# Antibody Fv design against a HigA family antidote protein

The target is a HigA family addiction module antidote protein from Pseudomonadota: MSREVALVHPGEILLKDWLEPLGISQYALANAIGVPRRRINEIVRGQRAISADTATRLGAFFDVDAQGWLALQAWGIG

The starting Fv, numbered sequentially along its heavy (H:) and light (L:) chains, is: VH: EVQLVESGGGLVQPGGSLRLSCAASGYNFDIGTLNWVRQAPGKGLEWVGMIVPYFGKARYNQKFKDRFTISVDKSKNTLYLQMNSLRAEDTAVYYCARLTSGKSSGGPTYWGQGTLVTVSS VL: DIQMTQSPSSLSASVGDRVTITCRASKTIRNNLAWYQQKPGKAPKLLIYSASSLQSGVPSRFSGSGSGTDFTLTISSLQPEDFATYYCQQSYNPSRTFGQGTKVEIK

This is the structural model for those sequences.
Amino acid sequence: MSREVALVHPGEILLKDWLEPLGISQYALANAIGVPRRRINEIVRGQRAISADTATRLGAFFDVDAQGWLALQAWGIG
Amino acid sequence: EVQLVESGGGLVQPGGSLRLSCAASGYNFDIGTLNWVRQAPGKGLEWVGMIVPYFGKARYNQKFKDRFTISVDKSKNTLYLQMNSLRAEDTAVYYCARLTSGKSSGGPTYWGQGTLVTVSS
Amino acid sequence: DIQMTQSPSSLSASVGDRVTITCRASKTIRNNLAWYQQKPGKAPKLLIYSASSLQSGVPSRFSGSGSGTDFTLTISSLQPEDFATYYCQQSYNPSRTFGQGTKVEIK
């Protein structure tokens, strides 16, 4: 195994550090940024990687660098 | 160009209330976040809270959660800070700020010039 | 809330010196850290974002490094216009917590 399994999926950071503290539902976020609701749900559950498109939309919405989402994913690939 | 202009500061007695405004222009108000940050004389920057204008959902520094309320009026592209039960230690310059962490497609980091609140008998 | 601790609180240095300021987060914030410069009577100015990325228009003598919990701002050759207070600020979560600041004085 050439890479350590990630300790925390970026989707958990999205849920626990952004959505829950702000009181924003996964479905409301998906609608606001124009992506399928299933995509956000799967990301949060750790079942889908954050694509470059999704990272860009999240970064614009939360004023966080899109590279920050991609770097989290690349570093900790799970 | 992005502009954030604070207003509503002034002198207020302890126990009083004051509402600050921040007029925003030059970008899409429904995208990104807005923050209130304060700085007491001779002291450092202190984050007060933020709001996501699209949802009207705010998060506060726990220190202020029962006394301060952040809101927006999207029809006027204006952010508000309602401050109640003011104390001498709330004396500060209050900044309205968009705090991005870089080259966000939502736009650049921008600070207003601040508005002074003085809480004194 | 994530606490940000800067060191030192102040320093004095000569023009041309290499200056180093540190910032420690109370939990991992990965690379979600910005550095600001503030001169008296002015709003803060962004220098570094994402721990190490230089903001447009900022002189190349400024650099940032670190990840996780330990971060450093370096001024490779201090200039007279660098007299200011410097703040780190985390953006890992919606709470945009600042360090307490570091005042840099030119000898």

All structures and outcomes here are computed predictions, with no experimental confirmation.

## The light-chain loops

How does L:N93R rate as a change to predicted binding?

Result: Neutral, most likely. In CDR-L3, L:N93 only grazes target D17 and W18 (unprefixed residues are the target's throughout). Arginine lies against D17 and forms a salt bridge, while H:K57 takes over from H:M50 in touching L22. The charge pair may be too exposed to water to add much. The starting design remains the template, the best design so far.

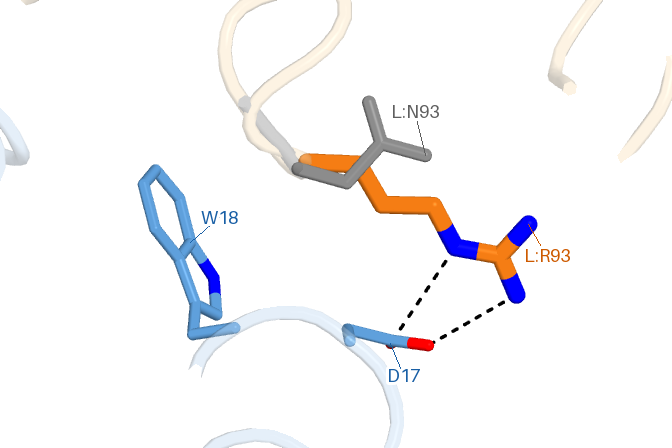
L:N93R near target D17 and W18, with the old side chain gray, the new one orange and target residues blue. These views use one predicted model apiece and draw its polar contacts as dashes; the discussion ignores those that don't recur across predictions.

Consider L:R30Y. Does it raise, lower or preserve predicted binding?

Result: Raises it. The CDR-L1 arginine rests on L72, whereas tyrosine reaches both L72 and W75. An aromatic ring plausibly suits this hydrophobic helix surface better than a flexible, charged side chain. L:S67 also meets W75, H:R59 meets L22 and L:Y49 meets D65, although H:S101 loses its backbone hydrogen bond to D63. This variant becomes the template.

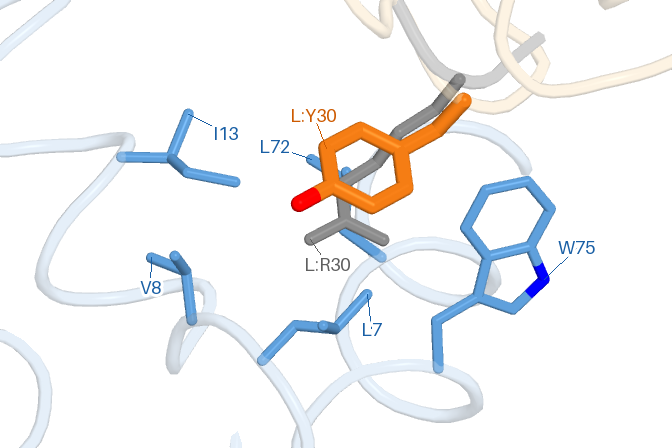
L:R30Y among target I13, L72 and W75.

Is the L:R96G variant expected to bind better or worse than the template?

Result: Worse; predicted binding drops. L:R96, in CDR-L3, hydrogen-bonds to the backbone of F62 and D63. Glycine has no side chain to reach them, and H:R98 also stops packing against D63. The arginine appears to anchor this stretch of the target, and it stays.

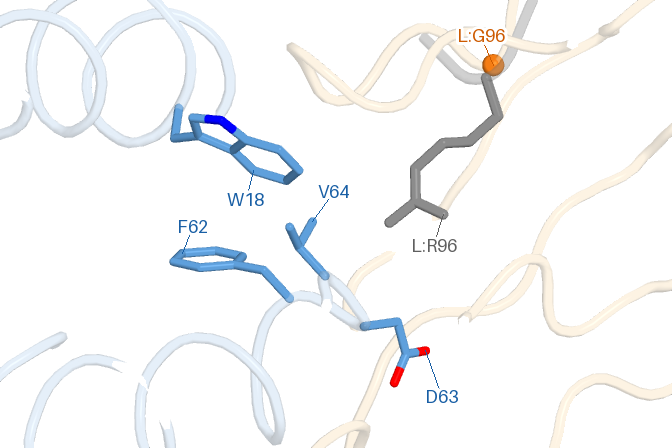
L:R96G near target W18, F62, D63 and V64.

## Around target W18, P21 and L22

Which label fits H:R59W + H:S104M + L:P94N: beneficial, detrimental or neutral?

Result: Strongly detrimental in the prediction. In the template, H:R59 of CDR-H2 lies on P21 and L22, and L:P94 of CDR-L3 on W18 and L22. H:S104 of CDR-H3 hydrogen-bonds to D65 and the A66 backbone. The variant cannot be placed on the target with confidence, so its contacts are unknown and no single replacement can be blamed. It is dropped.

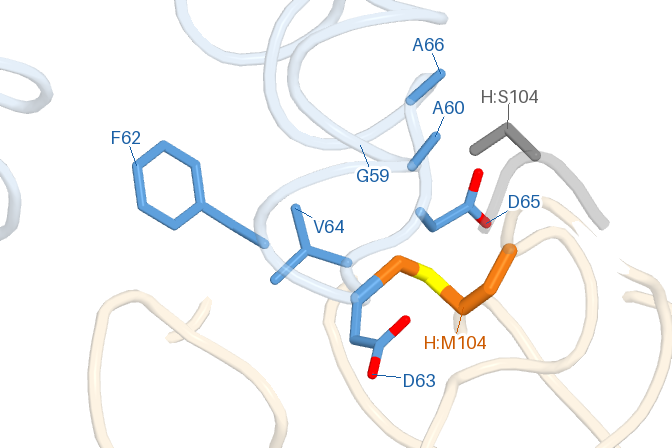
H:S104M beside target D63, D65 and A66.

Verdict on H:R98K + H:L99Y + L:P94W?

Result: Predicted to be detrimental. In CDR-H3, H:K98 keeps the salt bridge to D63, and H:Y99 is as marginal a contact as leucine was. L:W94 adds P21 to proline's partners, W18 and L22, and H:R59 gains a hydrogen bond to the P21 backbone. These contacts do not explain the decline, and the template stands.

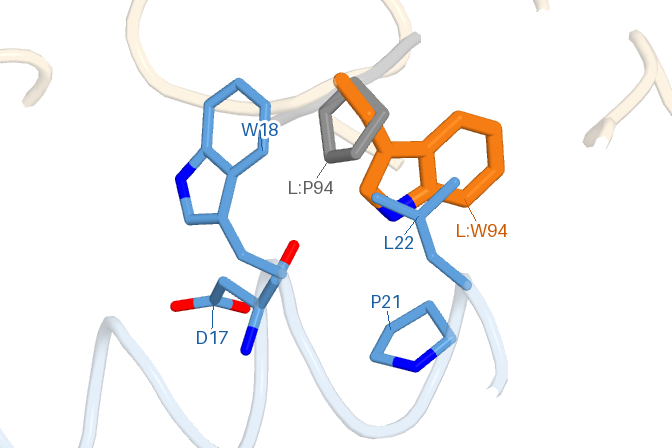
L:P94W facing target W18, P21 and L22.

How does L:P94V rate on its own?

Result: Most likely harmful to binding. Valine touches W18 and L22 just as proline does, so the cause may lie within the binder. Proline restrains the backbone and may hold CDR-L3 in shape, which would also fit the setbacks in the variants carrying asparagine or tryptophan here. Proline stays.

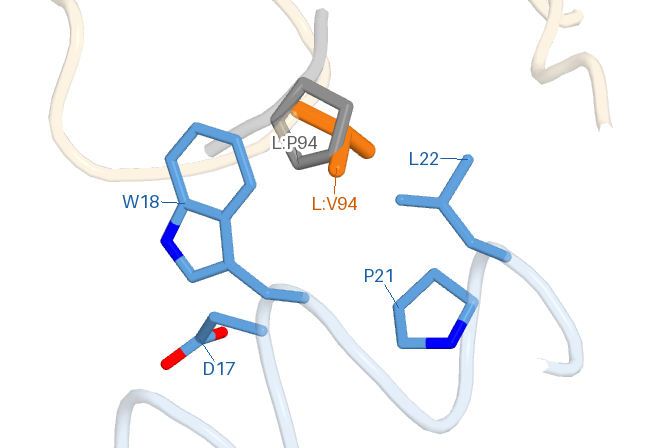
L:P94V facing target W18, P21 and L22.

Does H:M50Y + L:S53Q + L:Y92F raise, lower or preserve predicted binding?

Result: Lowers it sharply. H:Y50 in CDR-H2 touches L22 as methionine did, and L:53 in CDR-L2 has no stable contact either way. L:F92 in CDR-L3 keeps I13 but loses tyrosine's hold on D17 and the backbone hydrogen bond to W18. Packing also disappears between H:R98 and D63, L:S67 and W75, and L:P94 and L22. Such scattered losses suggest a shifted fit, perhaps from the bulkier ring at H:50, though no replacement is isolated. None is kept.

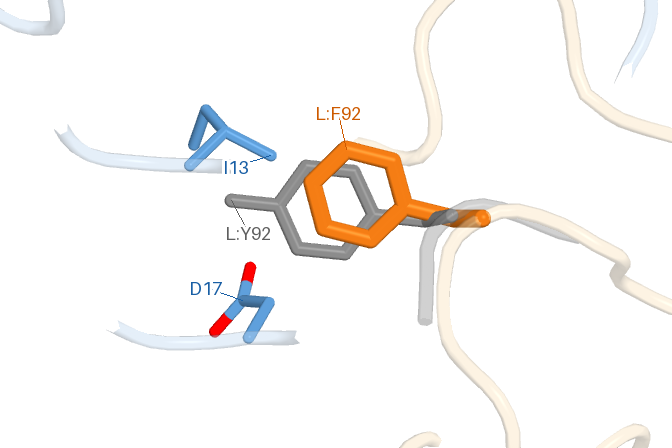
L:Y92F beside target I13 and D17.

## Around target D63

Should H:G32D + H:R59Q + H:S105G bind better or worse than the template?

Result: Far worse, by prediction. H:G32 in CDR-H1 makes a backbone-to-backbone hydrogen bond with F61. Aspartate loses that bond and brings a negative charge close to D63, making repulsion a plausible contributor. H:Q59 still covers P21 and L22, but H:G105 in CDR-H3 gives up serine's contact with D63. H:V52 also leaves L22, and L:Y92 stops packing on D17. The template is unchanged.

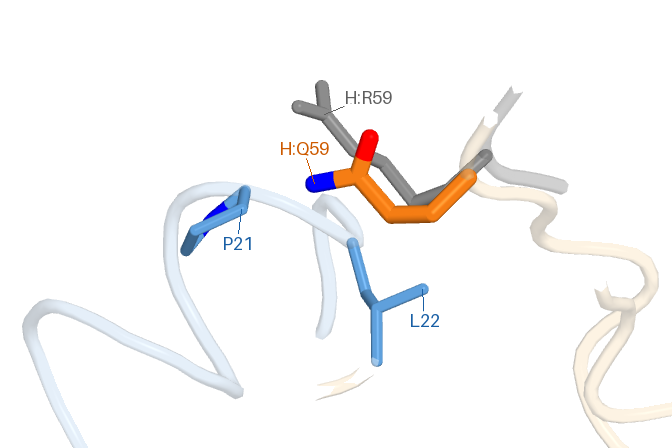
H:R59Q next to target P21 and L22.

Is H:T33R + H:L99Q + L:Y49W beneficial, detrimental or neutral?

Result: Strongly detrimental, as modelled. H:T33 in CDR-H1 sits against F62 and hydrogen-bonds to D63, including through the backbone. Arginine merely touches D63, and H:R98 loses its salt bridge there, so a second long, positive side chain may crowd the site. H:Q99 now meets D63, while the framework residue L:W49 loses most of tyrosine's contact with D65. New contacts from H:F55 to L29 and H:K57 to I24 do not compensate, and the variant is set aside.

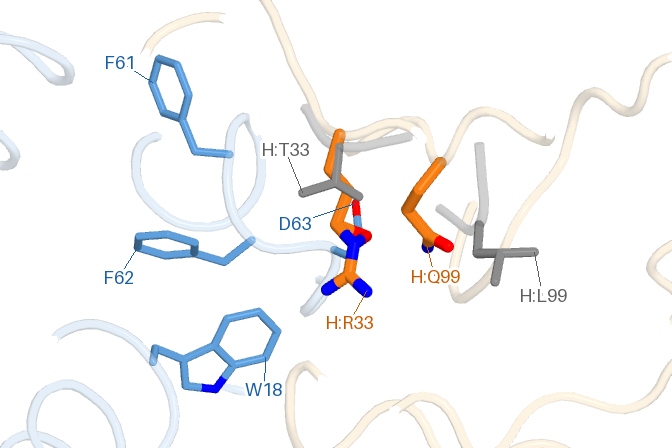
H:T33R and H:L99Q near target F61, F62 and D63.

## CDR-H3 and its light-chain neighbours

What is the verdict on H:L99Y + H:S105D + L:Y30I?

Result: Detrimental to predicted binding. L:I30 keeps L72 but misses W75, and L:S67 loses W75 too, consistent with a ring being useful at L:30. H:D105 loses serine's contact with D63, possibly through charge repulsion, while H:Y99 stays peripheral. H:R98 packing on D63 and the L:Y92 hydrogen bond to D17 also go. The causes cannot be separated, and the template stands.

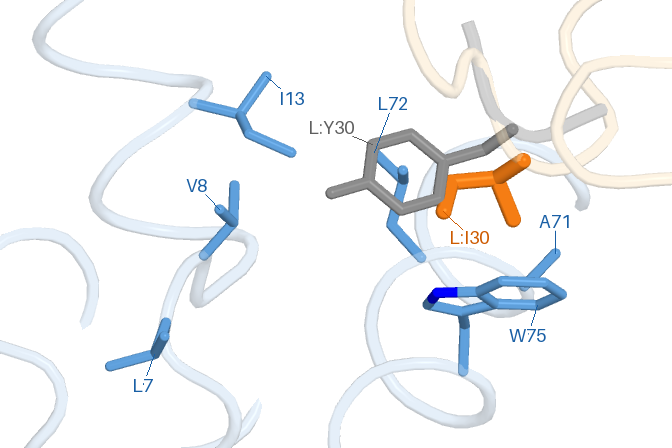
L:Y30I among target I13, L72 and W75.

How does L:Y92A rate as a change to binding?

Result: Neutral, most likely. Alanine gives up the packing on I13 and D17 and the hydrogen bond to D17, but keeps the backbone bond to W18. The side chain therefore seems dispensable, and losing its hydroxyl is an unlikely explanation for the large drop in the variant containing L:Y92F. The template keeps tyrosine.

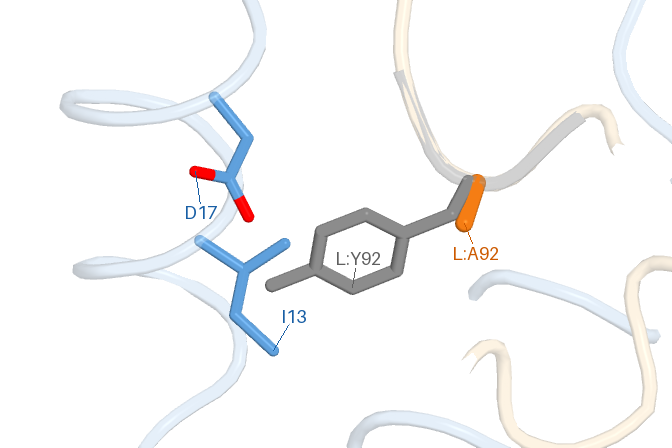
L:Y92A beside target I13 and D17.

Consider H:S101L + H:S105F + L:S91E. Does predicted binding rise, fall or hold?

Result: It falls. H:F105 trades serine's contact with D63 for G59 and V64. H:L101 in CDR-H3 and L:E91 in CDR-L3 only skim the target, like the serines before them. L:N93 gains D17, while L:Y49 loses D65. Extra bulk, or a negative charge near hydrophobic W18 and V64, could be responsible. All the serines stay.

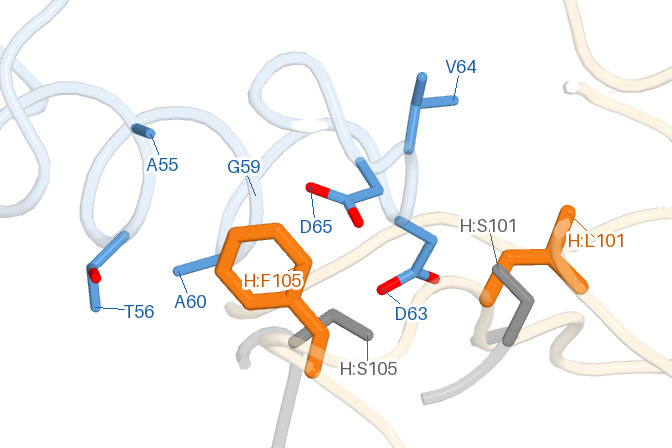
H:S105F and H:S101L near target G59, D63, V64 and D65.

Would H:R98K + H:K103S + L:N32S bind better or worse than the template?

Result: Better; predicted binding improves. Lysine at H:98 preserves the packing and salt bridge with D63. H:S103 in CDR-H3 brushes D65 as lysine did, and L:S32 in CDR-L1 drops asparagine's faint contacts with V64, G68 and L72. No new contact explains the gain, though smaller side chains might ease the fit. H:R98K also appeared in a poorer variant, so credit belongs only to the combination, which becomes the template.

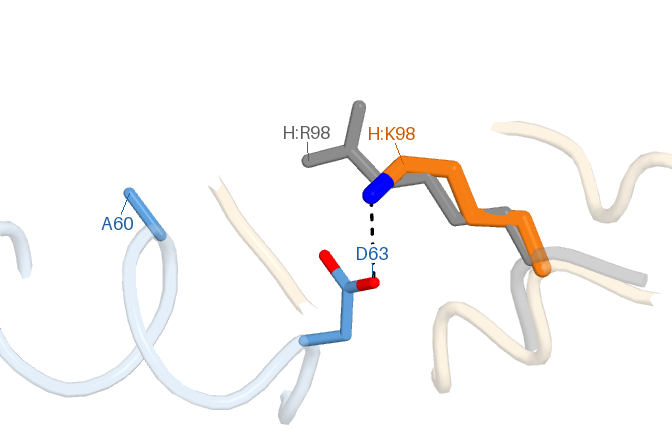
H:R98K next to target A60 and D63.

## The heavy-chain rim

Which describes H:K57Y: beneficial, detrimental or neutral?

Result: Predicted to be neutral. The CDR-H2 lysine grazes L22, G23 and I24, whereas tyrosine settles against them, and H:S104 gains packing on A66. More contact at this edge apparently adds little, and lysine stays.

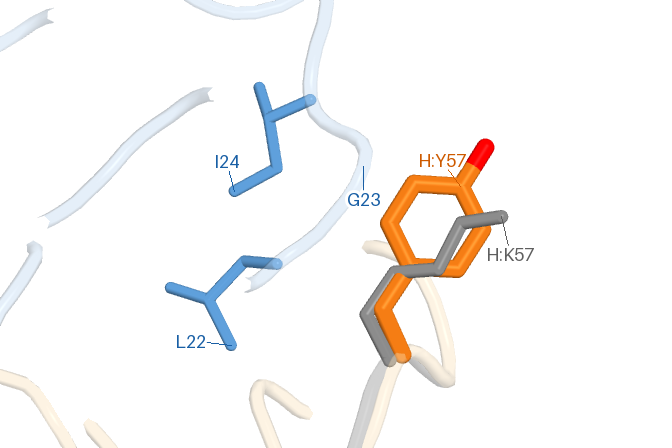
H:K57Y along target L22, G23 and I24.

And the verdict on H:G102S?

Result: Neutral, as computed. This CDR-H3 glycine has only glancing contact with V64 and D65, and serine has no lasting contact, so little seems to be at stake. The template is retained.

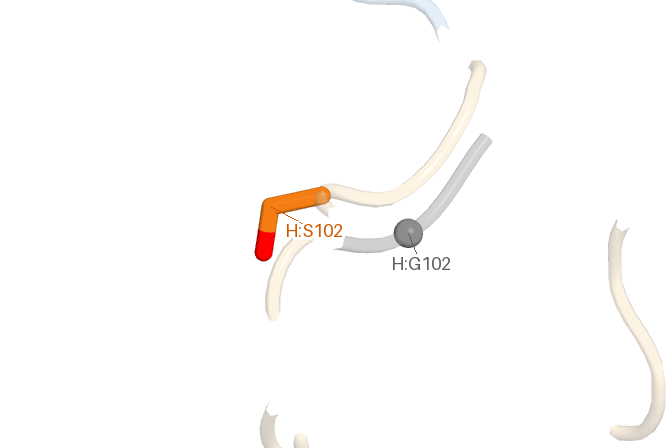
H:G102S, with no target residue close enough to be drawn.

## What the target wants from a binder

The best design carries L:R30Y + H:R98K + H:K103S + L:N32S. It is predicted to bind far better than the start, with a confidently modelled interface.

Its sequence is: VH: EVQLVESGGGLVQPGGSLRLSCAASGYNFDIGTLNWVRQAPGKGLEWVGMIVPYFGKARYNQKFKDRFTISVDKSKNTLYLQMNSLRAEDTAVYYCAKLTSGSSSGGPTYWGQGTLVTVSS VL: DIQMTQSPSSLSASVGDRVTITCRASKTIYNSLAWYQQKPGKAPKLLIYSASSLQSGVPSRFSGSGSGTDFTLTISSLQPEDFATYYCQQSYNPSRTFGQGTKVEIK

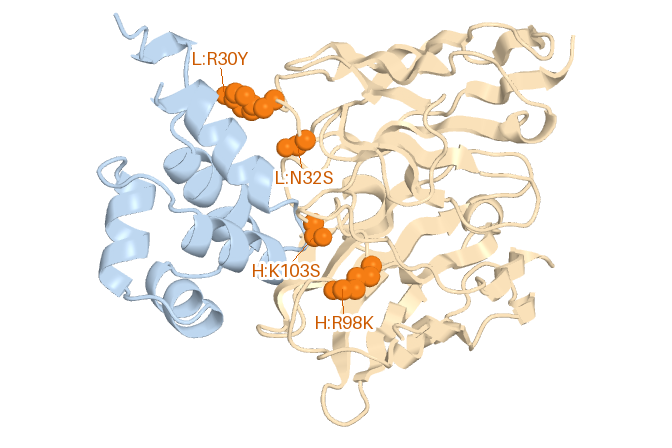
The final complex, with the target pale blue, the binder pale orange and side chains that differ from the start as orange spheres.

The predictions favor an aromatic ring at L:30, where tyrosine finally covers I13, L72 and W75. They favor proline at L:94 against W18 and L22. The hydrophobic CDR-H2 set of H:M50, H:V52, H:Y54 and H:F55 covers L22, I24, A28, A32 and F61, although none of these binder positions is tested alone.

Around F61 to D63, the favored arrangement is polar: small H:G32 and H:T33 for backbone hydrogen bonds, arginine at L:96 to reach the target backbone, and a positive side chain at H:98 to pair with D63. L:Y49 and L:S50 hold D65.

The predictions argue against removing the L:96 side chain or the L:94 proline. Less certainly, since the evidence comes from combined replacements, they discourage acidic residues near D63 and extra bulk at H:33, H:50 or H:105. Added contacts from L:93 or H:57 bring no clear predicted gain.